Scientist: The target is a sigma24 family protein from Planomonospora, a specialized RNA polymerase sigma factor, or possibly one domain of it.

Target sequence: MTEEDEAAFDEFLAARSTALLRTAILVCGASQHDAEDLGQHALEKVYRHWDRIRHDNPEAYARRVVVNAAISPRSPGTGRGRS

Starting antibody Fv: VH: EVKLHQSGAELVNPGASVKISCKAPGYTSTSFLIEWVKQRPGHGLEWIGEIYLRRGVTNYNEKFKDKATFTADTSSNTAYMQLSSLTSDDSAVYYCAKLVLMYWGQGTTVTVSS VL: DIELTQSPSSMYASLGERVTITCKASQDISDALNWFQQKPGKSPKTLIYHASNLADGVPSRFSGSGSGQDYSLIISSLEFEDMGIYYCLQDYEKPLTFGGGTKLELK

How does it sit?

Colleague: Every structure and binding effect here is computed, with nothing measured. Numbering runs sequentially along each chain. Antibody residues carry HC or LC, for heavy or light chain, and unprefixed residues are the target's.

The Fv covers a helical face. HC F32 lies among target S17, L21, E36, G39, Q40 and L43. CDR-H2 reaches the patch around F9 and L13, while CDR-H3 covers L21 and I25. Salt bridges join HC R55 to E6 and D10, HC R54 to E44, HC K98 to E36, and LC D91 to R22.

Scientist: The first mutant is HC R55->K + HC L99->W. Besides its salt bridges, the arginine touches target F9, L13 and Y47, and the leucine touches L21, I25 and E36. Positive, negative or null for affinity?

Colleague: Strongly negative, the prediction says. No reliable pose emerges. Lysine may not reproduce arginine's broad contacts, or tryptophan may be too bulky.

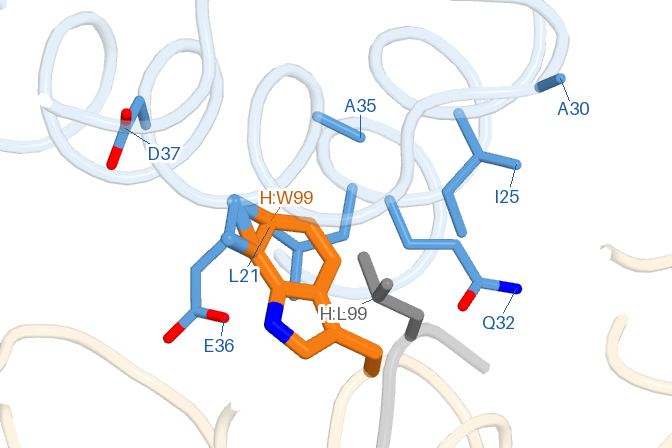
HC L99->W near target L21, I25 and E36, with the old side chain gray, the new one orange and target residues blue. Only one of the repeated predictions is pictured each time, with dashes for its possible hydrogen bonds; the text counts only contacts that most of the models share.

Scientist: Next is HC S31->K + HC Y103->D + LC N53->Y. The originals only graze the target, at E36, at A30 and Q32, and at L26, respectively. What happens to complex formation?

Colleague: It is predicted to be disfavoured. The lysine meets Q40, the tyrosine meets L26 and the aspartate brushes Q32, but HC E50 loses its hydrogen bond to T18 and HC L99 leaves I25. The peripheral gains may not repay those losses.

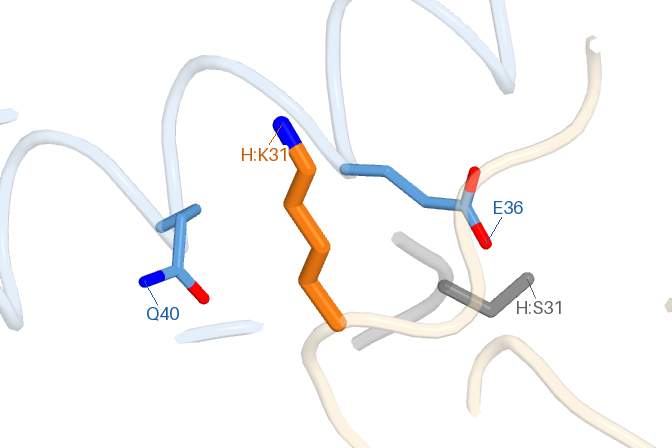
HC S31->K beside target E36 and Q40.

Scientist: Take HC F32->Y + HC R54->F. The phenylalanine occupies that central site, and the arginine touches target Q40 and pairs with E44. Does this favour binding?

Colleague: It disfavours it, in the model. HC Y32 adds a hydrogen bond to the S17 backbone, and HC F54 lies against F9, E44 and Y47. However, the salt bridge goes, as do hydrogen bonds to T18 and Q40, so a ring may be a poor substitute for that arginine.

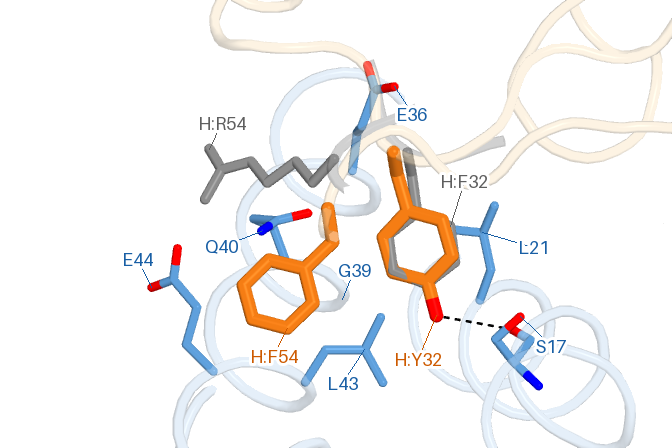
HC F32->Y + HC R54->F with target S17, L21, Q40 and E44.

Scientist: Which way does binding move with HC F32->Y alone, in the same site between target L21 and L43?

Colleague: Predicted binding stays about flat, so the starting design remains the running best. Tyrosine keeps the ring contacts and bonds to the S17 backbone, perhaps just repaying the cost of burying a hydroxyl. That points to HC R54->F as the previous mutant's problem.

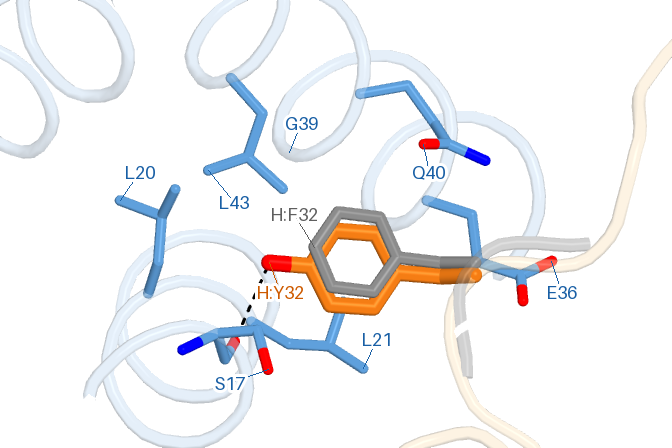
HC F32->Y among target S17, L21, E36 and L43.

Scientist: HC R55->V + HC L99->Y replaces the arginine bridging target E6 and D10 and the leucine on L21 and I25. Which binds more tightly, this mutant or the running best?

Colleague: The running best, by a wide predicted margin. The mutant finds no dependable pose. Valine cannot form salt bridges and tyrosine may crowd the leucine's site, though their effects can't be separated.

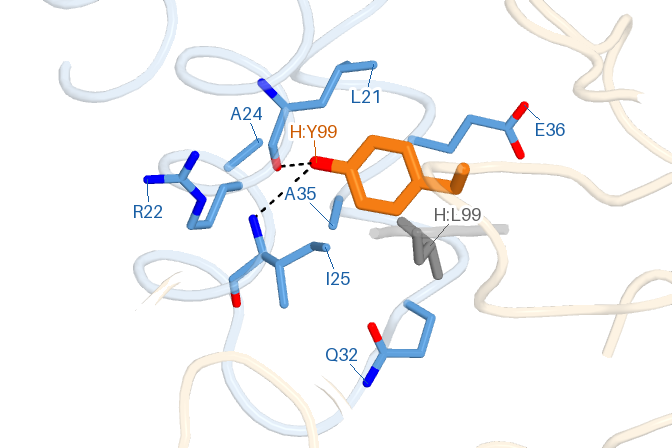
HC L99->Y near target L21, I25 and E36.

Scientist: Would HC L99->M, at that same spot against target L21, I25 and E36, bind better or worse?

Colleague: Better, as computed, and it becomes the running best. Methionine keeps I25 and E36 and trades L21 for A35, while HC L33 gains T18. A flexible, unbranched chain probably fits here more easily than leucine or a large ring.

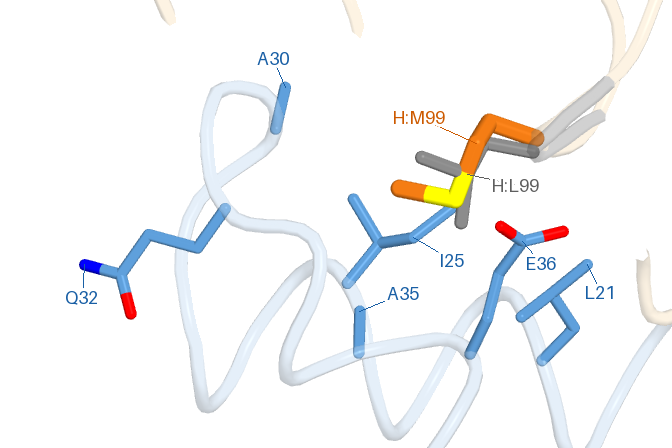
HC L99->M with target L21, I25, A35 and E36.

Scientist: Now HC S29->N + HC S31->R + LC N53->P. HC S29 hydrogen-bonds to target D37, and the others skim E36 and L26. How do you rate the effect on affinity?

Colleague: Very negative, most likely. The arginine pairs with E44, but neither asparagine nor proline holds a contact. HC F32 also loses S17 and its backbone bond to E36, suggesting that CDR-H1 is unseated.

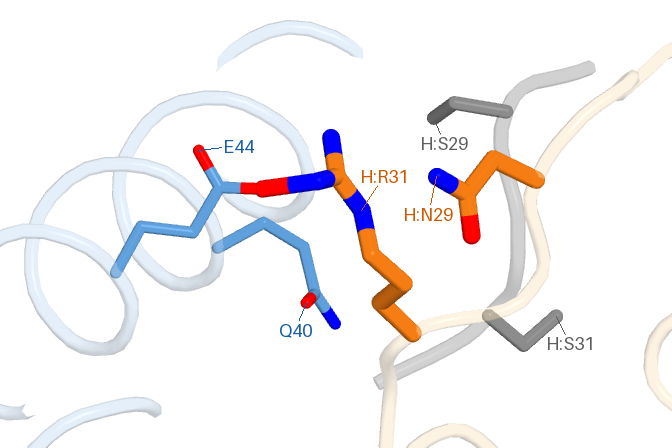
HC S31->R + HC S29->N near target Q40 and E44, with the old binder laid onto the new pose.

Scientist: In HC E50->R + LC Y49->F, the glutamate hydrogen-bonds to target T18. The tyrosine touches I25, L26 and A30 and bonds to the A30 backbone. Your prediction for complex formation?

Colleague: It should be disfavoured. Arginine keeps the T18 bond and adds one to the A14 backbone, but phenylalanine loses A30, as do HC M102 and HC Y103. LC K94 also lets go of T18. The missing hydroxyl or the new charge could be responsible.

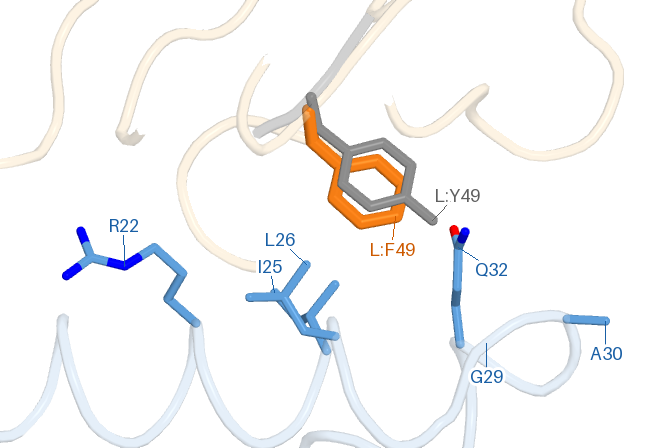
LC Y49->F beside target I25, L26 and A30.

Scientist: What about HC M102->L + LC D91->H? The methionine rests on target A30, and the aspartate forms the salt bridge with R22. Is binding favoured or disfavoured?

Colleague: The model favours it, and both mutations join the running best. Leucine keeps A30. Histidine lies against R22, with side-chain and backbone hydrogen bonds, and LC A32 and LC H50 close in too. Enclosing R22 may outweigh pairing with its charge, though the leucine could also contribute.

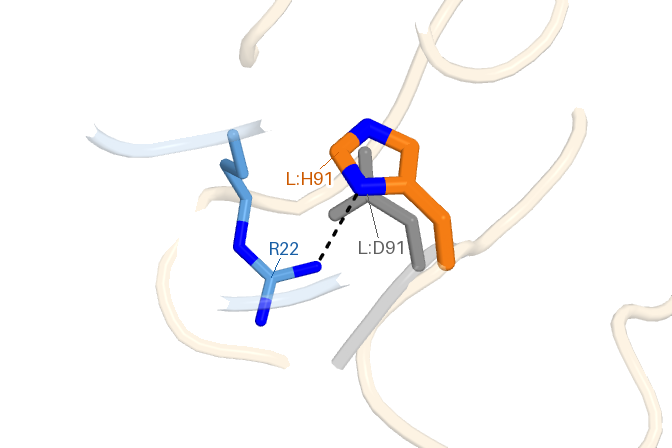
LC D91->H against target R22.

Scientist: Consider HC R54->D + HC R55->I + HC M99->A. These now contact, in turn, target Q40; E6, D10, F9 and L13; and I25, Q32, A35 and E36. Which direction does binding move?

Colleague: Sharply downward in the prediction, with no trustworthy pose. Plausibly, CDR-H2 turns from basic to acidic opposite an acidic surface, while alanine leaves the methionine's space empty.

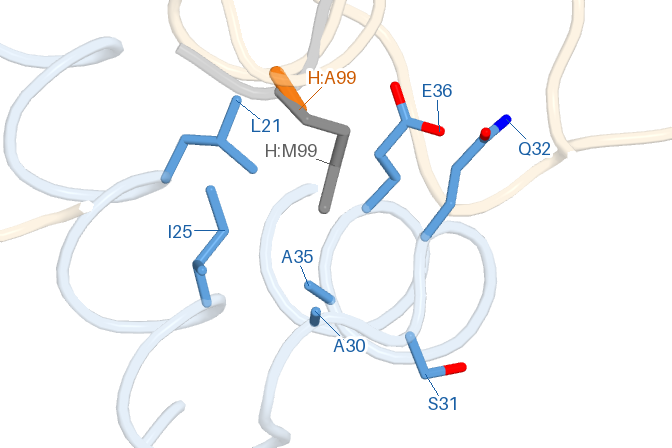
HC M99->A near target I25, Q32, A35 and E36, with the mutant laid onto the earlier design's pose.

Scientist: HC F32->Y + HC R54->W changes the central ring and the arginine lying against target Q40. Is the mutant or the running best tighter?

Colleague: The running best is predicted to be. Tryptophan spreads over F9, Q40, L43, E44 and Y47. Yet HC Y32, while bonding to S17, lacks the backbone bond to E36, and bonds to T18 and Q40 vanish elsewhere. Again, a ring at HC 54 seems to disturb its neighbours.

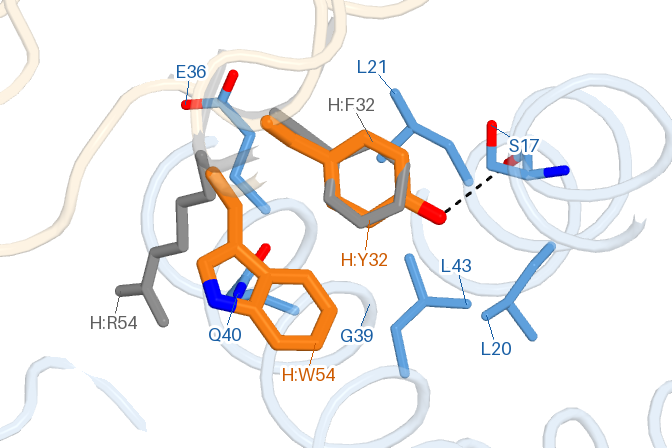
HC F32->Y + HC R54->W with target S17, L21, Q40 and L43.

Scientist: HC Y103->E replaces a tyrosine that hydrogen-bonds to the target's A30 backbone. Better or worse?

Colleague: Far worse, the model says, and it cannot place the antibody with confidence. Glutamate may forfeit that bond and bring negative charge near the target's acidic stretch around E36. The earlier mutant with aspartate here also declined, though it had other mutations.

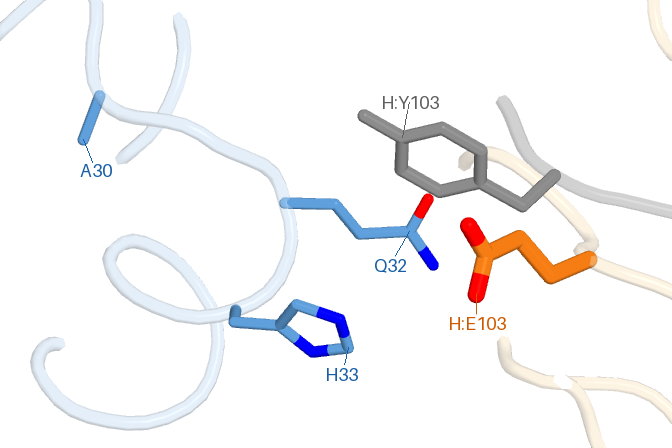
HC Y103->E near target A30, Q32 and H33.

Scientist: Then there is HC Y27->P + HC F32->Y + HC E50->Q. HC Y27 has no lasting target contact, HC F32 fills the central site, and HC E50 bonds to T18. Positive, negative or null?

Colleague: Positive, most likely, and all three enter the running best. Tyrosine bonds to the S17 backbone, glutamine keeps T18, and proline stays off the target. Other contacts come and go without explaining the gain. Since the tyrosine alone was neutral earlier, proline stiffening the loop or glutamine removing a negative charge may matter.

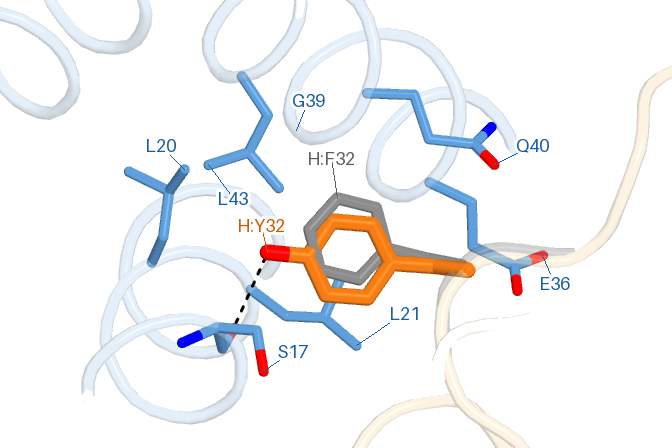
HC F32->Y surrounded by target S17, L21, E36 and L43.

Scientist: For HC T30->I + HC L102->M + LC Y49->I, the threonine has a backbone hydrogen bond with target Q40, the leucine now grazes Q32, and the tyrosine touches I25. How does complex formation fare?

Colleague: It is predicted to be heavily disfavoured. The pose shifts: HC I30 meets F9, L43, E44 and Y47, and the other two meet I25 and Q32. HC S29 loses D37 and HC Y32 loses S17, so the new hydrophobic contacts seem to come at the expense of CDR-H1's anchors.

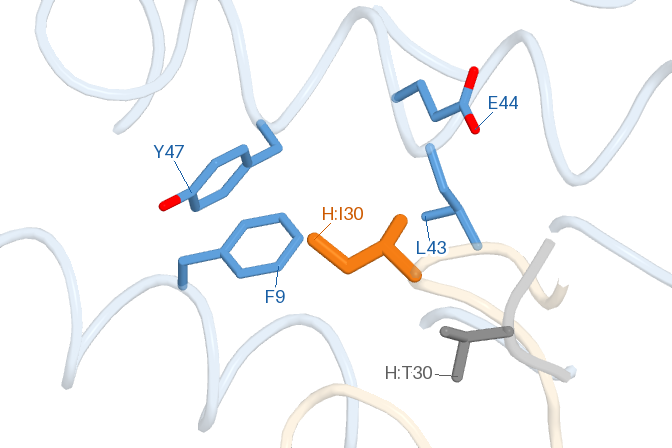
HC T30->I near target F9, L43, E44 and Y47, with the old binder laid onto the new pose.

Scientist: With HC S29->G + LC H50->E, the serine bonds to target D37 and the histidine lies against R22 and L26. Does that favour binding?

Colleague: It is expected to disfavour it. Glutamate keeps both contacts and adds a salt bridge to R22, but LC A32 leaves R22 and HC V100 leaves I25. Glycine swaps the D37 bond for a backbone bond with Q40 and may loosen the loop.

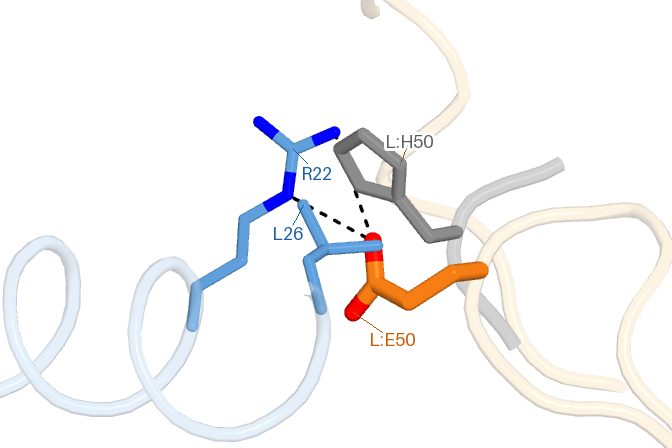
LC H50->E beside target R22 and L26.

Scientist: Take HC S31->N + HC R55->S + LC K94->H. The serine brushes target E36 and Q40, the arginine bridges E6 and D10 over F9, L13 and Y47, and the lysine bonds to the A14 backbone. Which way does binding go?

Colleague: Steeply down, as modelled. Asparagine touches Q40 and histidine bonds to T18, but HC S55 merely grazes L13. Losing both salt bridges is the likeliest cause, although CDR-H1 also drops its bonds to D37 and E36.

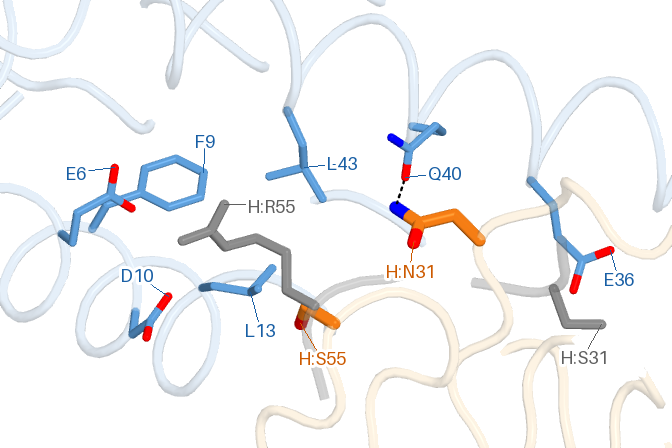
HC R55->S + HC S31->N with target E6, D10, L13 and Q40.

Scientist: Which design comes out best overall?

Colleague: The one carrying HC Y27->P + HC F32->Y + HC E50->Q + HC L99->M + HC M102->L + LC D91->H. It has a confidently modelled interface and is predicted to bind far better than the start.

Its sequences: VH: EVKLHQSGAELVNPGASVKISCKAPGPTSTSYLIEWVKQRPGHGLEWIGQIYLRRGVTNYNEKFKDKATFTADTSSNTAYMQLSSLTSDDSAVYYCAKMVLLYWGQGTTVTVSS VL: DIELTQSPSSMYASLGERVTITCKASQDISDALNWFQQKPGKSPKTLIYHASNLADGVPSRFSGSGSGQDYSLIISSLEFEDMGIYYCLQHYEKPLTFGGGTKLELK

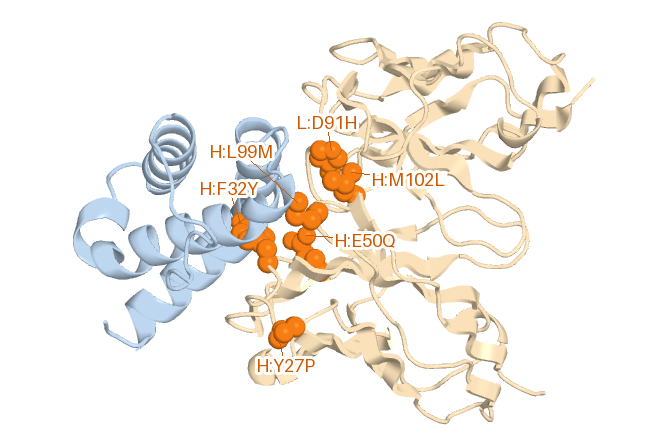
The whole final complex, target pale blue and binder pale orange, with side chains that differ from the start as orange spheres.

Scientist: So what does this target want from a binder?

Colleague: The predictions favour phenylalanine or tyrosine at HC 32, between target L21 and L43, and flexible methionine at HC 99, against I25 and A35. They favour arginine at HC 55 for E6 and D10: every mutant replacing it fares far worse, though none changes it alone. HC K98 stays paired with E36, untested by mutation.

Around that core, the best model uses serine at HC 29 for D37, threonine at HC 30 for Q40, glutamine at HC 50 for T18, and histidines at LC 50 and LC 91 around R22.

The predictions argue against acidic residues at HC 103 and, less directly, against rings at HC 54, large rings or alanine at HC 99, and replacing LC Y49. Extra contacts or salt bridges at the rim tend not to pay when the central ones slip.